Q: The target is a DUF22 domain-containing protein from the Asgard group: MSEKIYVISCSQDLLSLGMDRLRTAVDGMEERTLSLDWSKVRLVPVIANEKVAFTVGEQQFVPIKPISIPANAVVVQSYYGVNGMGHLSCIGSQEFKRPDEDRTADMSIFQSRIKASVLKGDLLGQVLIVPGKQHA
The starting minibinder is: RRRRRDIFVFIYFDDDGTLSIRVASSDGDEYVDFSFSSSDGVTVDSVDVEVFDDDDSVIVFVRILFRRNGKEFVVFEFVVVLSS

A model of the two together, with the target as the first chain:
Amino acid sequence: MSEKIYVISCSQDLLSLGMDRLRTAVDGMEERTLSLDWSKVRLVPVIANEKVAFTVGEQQFVPIKPISIPANAVVVQSYYGVNGMGHLSCIGSQEFKRPDEDRTADMSIFQSRIKASVLKGDLLGQVLIVPGKQHA
Amino acid sequence: RRRRRDIFVFIYFDDDGTLSIRVASSDGDEYVDFSFSSSDGVTVDSVDVEVFDDDDSVIVFVRILFRRNGKEFVVFEFVVVLSS
Repeated sequence: MSEKIYVISCSQDLLSLGMDRLRTAVDGMEERTLSLDWSKVRLVPVIANEKVAFTVGEQQFVPIKPISIPANAVVVQSYYGVNGMGHLSCIGSQEFKRPDEDRTADMSIFQSRIKASVLKGDLLGQVLIVPGKQHA
Repeated sequence: RRRRRDIFVFIYFDDDGTLSIRVASSDGDEYVDFSFSSSDGVTVDSVDVEVFDDDDSVIVFVRILFRRNGKEFVVFEFVVVLSS
């Protein structure tokens, strides 16, 4: 049985109205079924592919060594093995692909706690890649 | 596991232009609070949300399309996995 998911693009003021009003604002969501195989999850290191300089607290895009993501797999942030300089928020691609297509991540968002640079080859963090299958 | 909840995804910009994405349940639990403060030359082009069912969970896939320097695109994704 599916839970319903609502997507709301709203102003800051709407966040103060409480959850009951949120149910009336959502329209047009697509429901699909995806089966994840957690028994085949892979922990994948995310490695910088370029030097990027940061100021304190800055978020930037950091090119990464490519990571192949199979169709219907999902990428989950790992809570283990983090870079001491900062925090890896997510990985992404310079090509637009749908989740049901094979895709390659070659970019990341990293936030530094300090004024420093990441260097090519530095570990930014890790992600979990969970294989999946979409059903109609 | 059969407990039904509605899941909400809030997408908004703060006064300083920071993108905020929050995922919460109808019973008040908050699962994700993502934020991104854009640098010069980076703007948010779109935010897309797709929802997938799994037997044990609901998968909320969030995809953010950025535009760099007016013409380059970068697509980021993150996933919220909600156990039932």
All structures and binding effects here are computed, not measured.

Can you assess whether R5Y/S35N/D54W makes a better or worse binder? Binder R5 forms a salt bridge with target E3, binder S35 makes a backbone hydrogen bond to target Q59, and binder D54 touches target S35.

A: A worse binder, by prediction, so the start remains the reference, the design each step builds on. No reliable pose emerges, and no single change can be blamed.

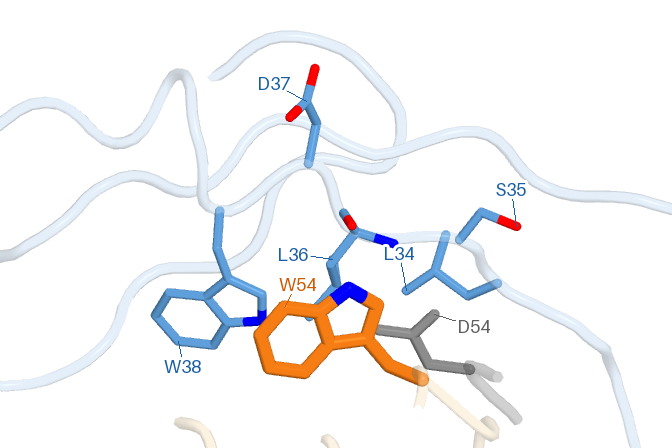
D54W is overlaid on the earlier pose near target L34, S35 and L36, with the old side chain gray, the new orange and target residues blue. Here and below, any dashes link polar atoms that lie close in one sampled model; a bond that most other predictions lack is treated as absent in the text.

Q: Binder F66 rests against target F61 and I109. Does F66Q gain or lose affinity?

A: It loses a great deal of predicted affinity and has no clear placement. Polar glutamine probably suits this hydrophobic patch poorly.

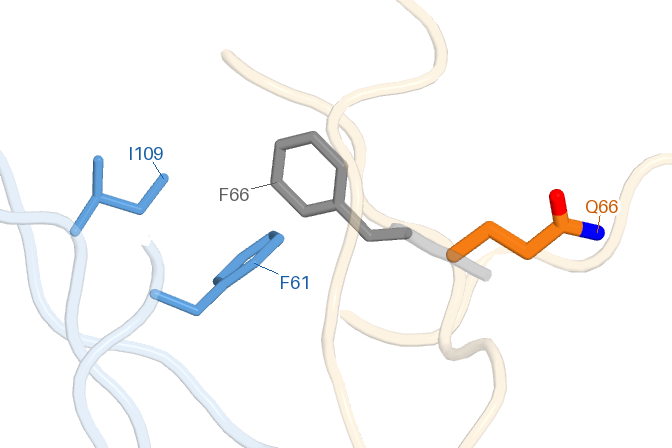
F66Q is shown beside target F61 and I109.

Q: Binder R3 grazes target E3, I11 pairs its backbone with target I8 and C10, and F76 nestles among target F61, C90 to G92 and M107 to I109. With R3N/I11G/F76L, would binding suffer?

A: Yes, modelled binding suffers, and the pose is uncertain. Glycine may loosen the first strand, or leucine may fit the pocket poorly.

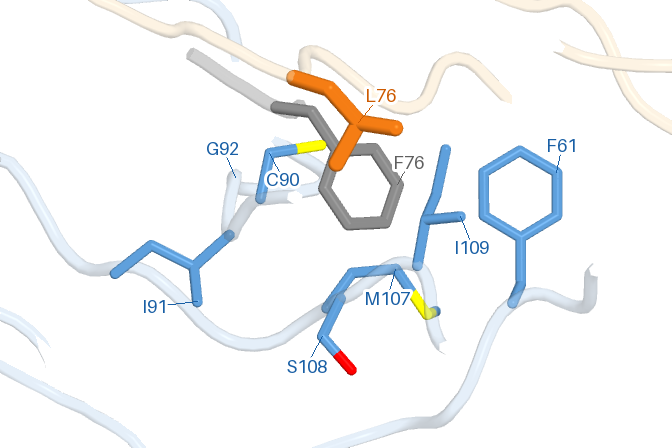
F76L is shown among target F61, C90, M107 and I109.

Q: Binder F36 touches target Q59, F61 and I109. Does F36L make it stickier?

A: No, it is predicted to be less sticky, with no dependable pose. Leucine is hydrophobic too, but probably cannot replace the ring's broad face.

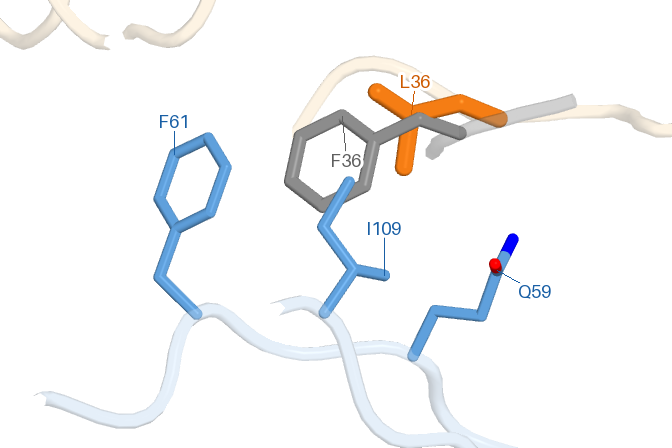
F36L is shown with target Q59, F61 and I109.

Q: Binder R63 lies against target F96 and P99. Does R63Q make a better or worse binder?

A: A better one, as computed, and it becomes the reference. Q63 hydrogen-bonds to the backbone of target K97, while binder D53 leaves target T33. The new bond may help, as may removing positive charge near target K97 and R98.

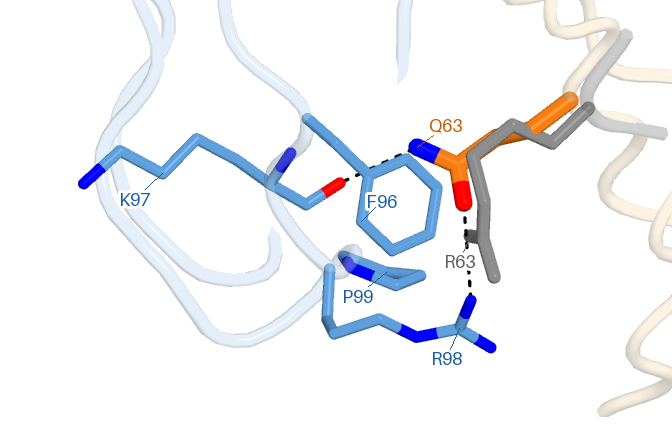
R63Q is shown along target F96 to P99.

Q: Binder F76 occupies the pocket around target F61, C90 and I109. Tell me whether F76M gains or loses affinity.

A: It gains predicted affinity and is carried forward. M76 keeps the same partners, and binder F61 now reaches target R103. Flexible, hydrophobic methionine may fit the pocket's shape more comfortably.

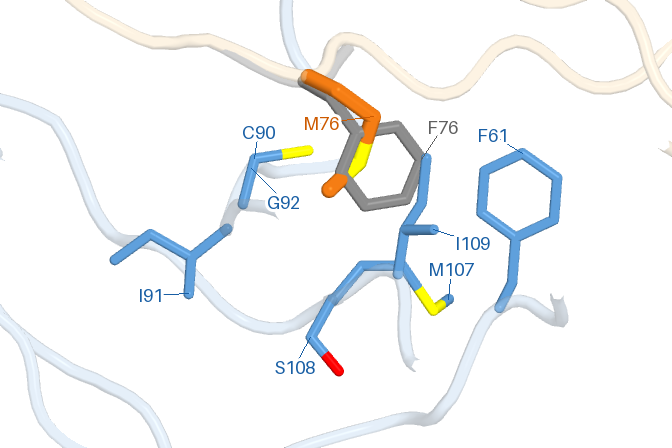
F76M is shown among target F61, C90 to G92 and M107 to I109.

Q: Would binding suffer if F36I replaced the binder's ring against target Q59, F61 and I109?

A: Yes, it is expected to suffer badly. Of those partners I36 keeps only I109, and binder I59 loses target L34. Together with F36L, this suggests the patch needs an aromatic ring's reach and flat shape.

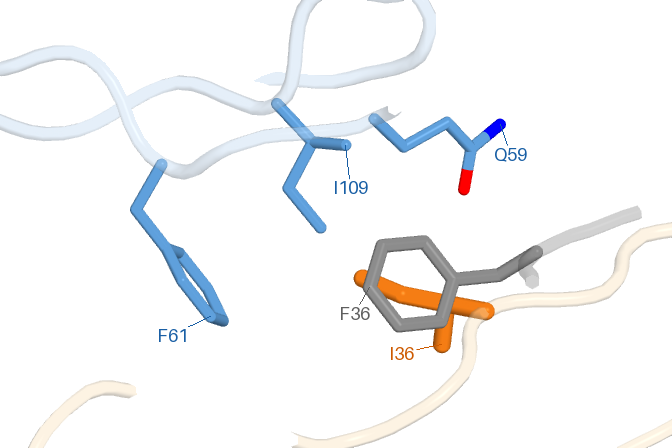
F36I is shown with target Q59, F61 and I109.

Q: Binder F8 touches target Y6, I59 meets target L34 and L36, and binder F61 meets target P99 and R103. Is F8M/I59Q/F61Y stickier?

A: No, far less sticky in the prediction, with no settled pose. Placing glutamine against target leucines is a plausible cost, though that change is not isolated.

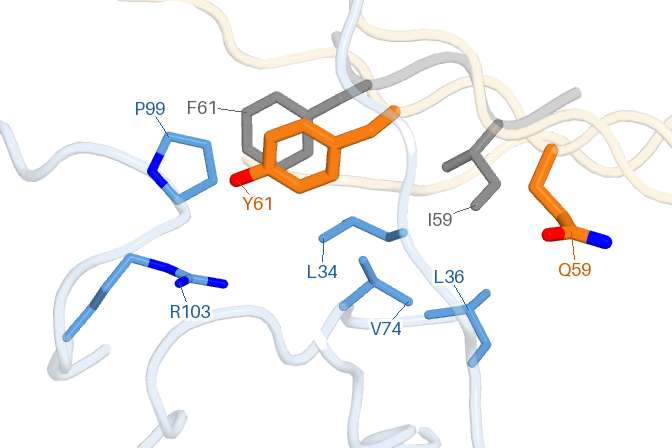
F61Y and I59Q are shown near target L34, L36, V74, P99 and R103.

Q: Binder V49 grazes target M29, D53 pairs its backbone with target R32 and L34, and binder F61 touches target P99 and R103. Is V49L/D53V/F61L better or worse?

A: A better binder by prediction, so all three changes enter the reference. L49 brushes target L22, V53 keeps the backbone pairing, and L61 contacts target V74 and P99. Binder Q63 gains target P99 and binder V74 gains target S93, while binder F36 loses target Q59. Valine's preference for strands and leucine's hydrophobic fit may both help, but the credit belongs to the set.

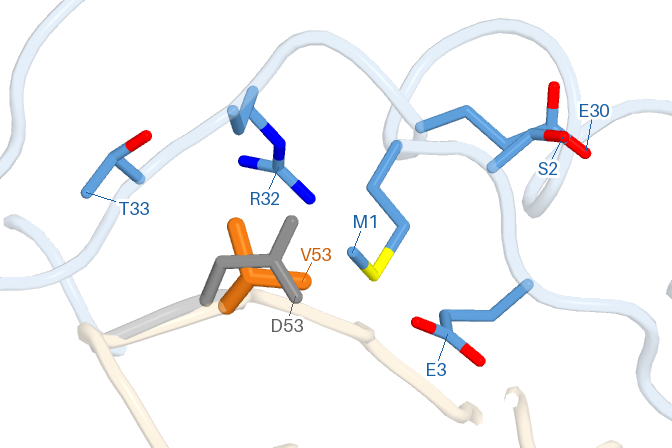
D53V is shown near target E3, E30, R32 and T33.

Q: Binder F10 touches target I8, R68 skims target F61, and M76 fills the pocket by target C90. Does F10Y/R68G/M76E gain or lose affinity?

A: Computed affinity drops steeply, and no trustworthy pose remains. Burying glutamate's charge in a largely hydrophobic pocket is a likely cause, though the other changes may contribute.

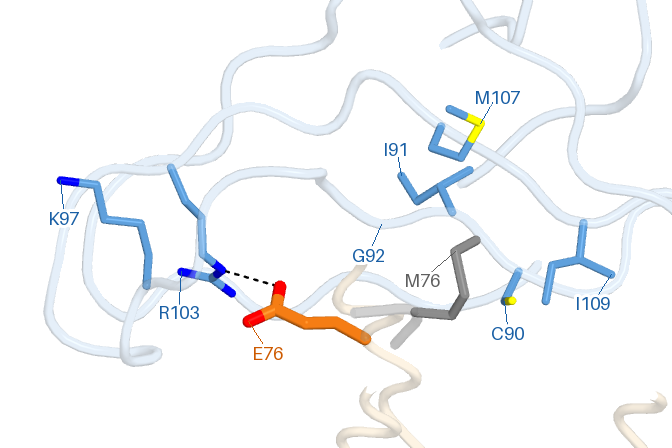
M76E is shown among target C90, I91, M107 and I109.

Q: Binder A24 has no consistent target contact. Would binding suffer with A24K?

A: Yes, predicted binding suffers. The binder shifts, with K24 touching target L22 and hydrogen-bonding to the backbone of target L15 and L17. Binder D6 and F8 gain contacts too, but F52 loses target R32 and Q134, and V53 loses its pairing with target R32. The shift seems to cost more than the new contacts return.

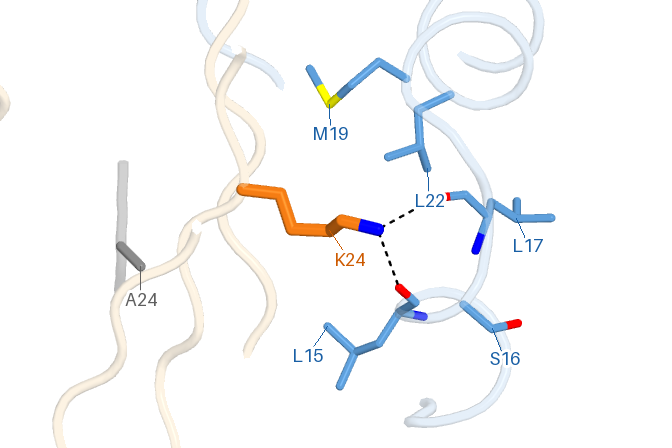
A24K is shown near target L15, L17 and L22, with the old binder overlaid on the new pose.

Q: Binder V74 sits against target F61, S93, Q94 and M107. Does V74A make it stickier?

A: No, less sticky, as modelled. Alanine only brushes target S93, Q94 and F96. Despite some contacts gained elsewhere, it is probably too short to cover target F61 and M107.

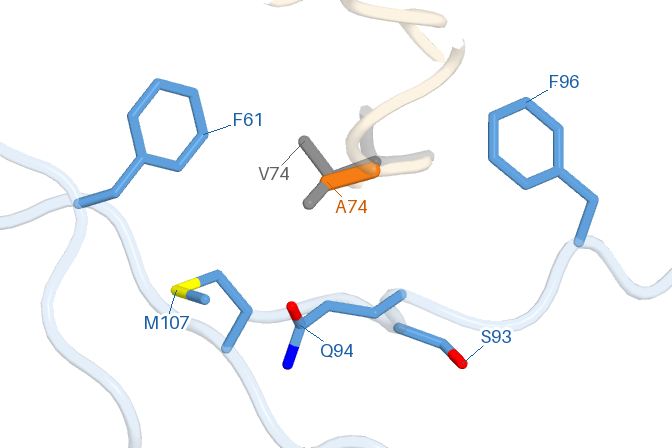
Binder V74A is shown with target F61, S93, Q94, F96 and M107.

Q: Binder Y12 touches target C10, F13 grazes target S11, and binder V32 has no regular partner. Does Y12V/F13V/V32S make a better or worse binder?

A: A worse one, the prediction says. V12 still touches target C10 and V13 meets target L14, but target Q134, M107 and V76 lose contact with binder F52, F73 and V79, respectively. The local contacts do not explain the decline.

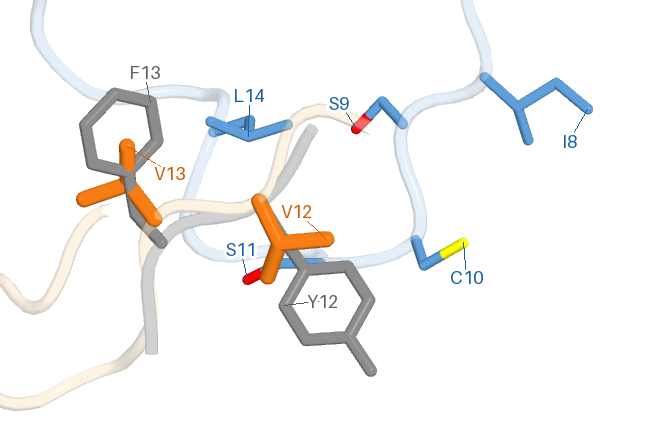
Y12V and F13V are shown near target C10, S11 and L14.

Q: Binder F36 meets target F61 and I109, E72 touches target F96, and M76 sits in the pocket by target C90. Does F36L/E72Q/M76Q gain or lose affinity?

A: It loses heavily in predicted affinity and cannot be placed reliably. F36L was unfavorable alone, and a polar amide in the pocket may add to the cost.

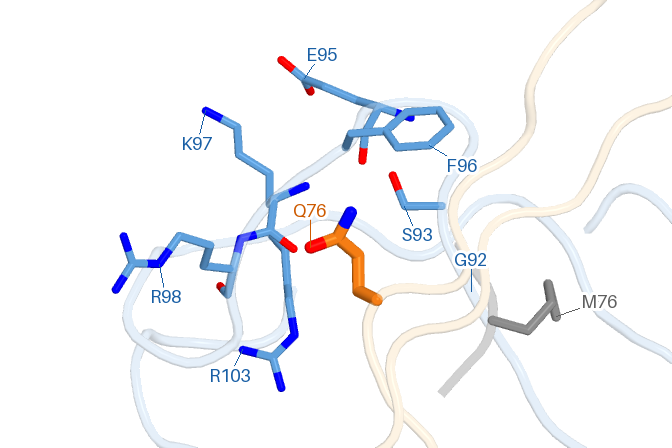
M76Q is overlaid on the earlier pose near target G92, S93, F96 and R103.

Q: Would binding suffer with M76T alone, where the binder's methionine contacts target F61, C90 to G92 and M107 to I109?

A: Yes, modelled binding suffers severely, leaving the pose unresolved. Short, branched and partly polar, threonine probably cannot fill the space that methionine or phenylalanine does.

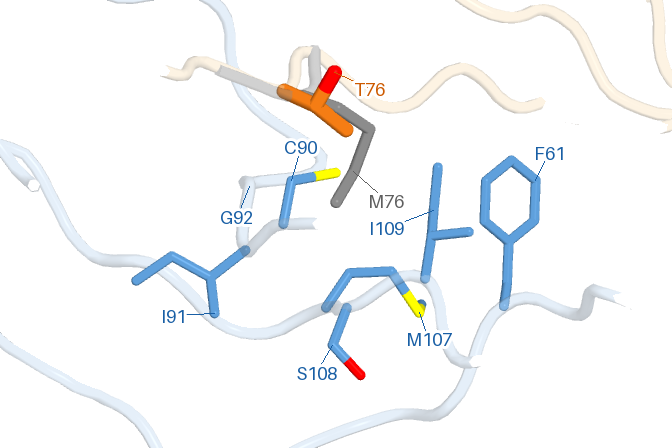
M76T is shown among target F61, C90, M107 and I109.

Q: Binder L49 brushes target L22, L61 touches target V74 and P99, and F73 meets target F61 and M107. Is L49S/L61A/F73Y stickier?

A: No, it is expected to be much less sticky. S49 touches target V7, A61 has no lasting contact, and Y73 keeps target F61 but not M107. Binder F10 and Y12 gain contacts while F34 and F52 lose some. Lost hydrophobic bulk at binder position 61 may matter, but the effects cannot be separated.

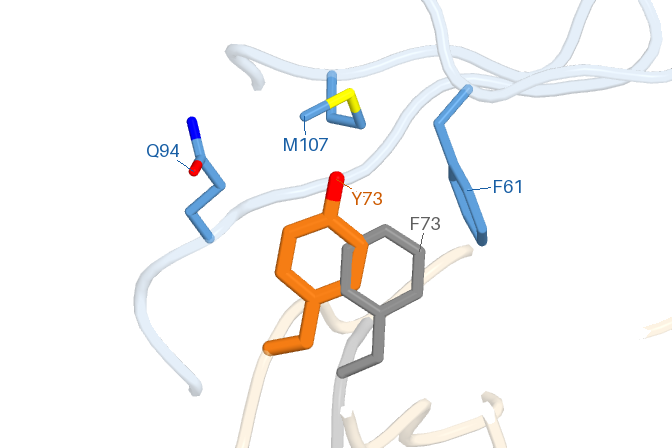
F73Y is shown beside target F61, Q94 and M107.

Q: Which design comes out best overall?

A: The one carrying V49L/D53V/F61L/R63Q/F76M, predicted to bind far better than the start: RRRRRDIFVFIYFDDDGTLSIRVASSDGDEYVDFSFSSSDGVTVDSVDLEVFVDDDSVIVLVQILFRRNGKEFVVMEFVVVLSS

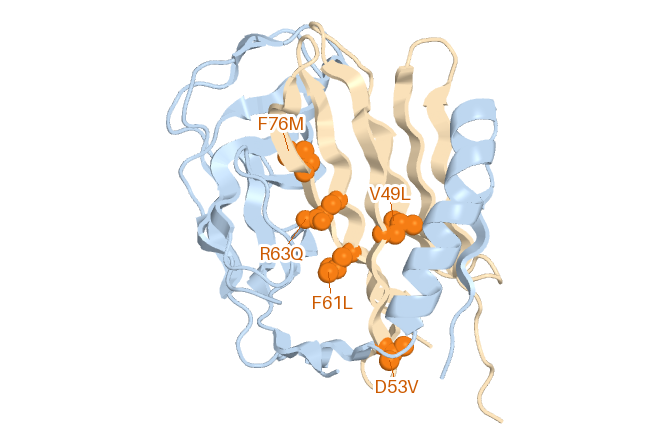
The final complex is shown with the target pale blue, the binder pale orange and side chains differing from the start as orange spheres.

Q: What does this target want from a binder?

A: The predictions favor backbone pairing along strands: binder I7, V9 and I11 with target K4, Y6 and I8; binder V53 with target R32 and L34; and binder V75 and E77 with target S93 and I91.

They also favor hydrophobic cover around target F61, M107 and I109. On the binder, that means phenylalanine at 36 and 66, valine over alanine at 74, and a long nonpolar side chain at 76, where methionine beats phenylalanine. Near target K97, neutral glutamine is preferred to arginine at binder position 63. Binder L49, V53 and L61 are supported only as a group.

They disfavor polar or shortened side chains on that hydrophobic patch, branched aliphatic replacements for binder F36, and a lysine at binder position 24, which adds contacts but costs existing backbone pairing.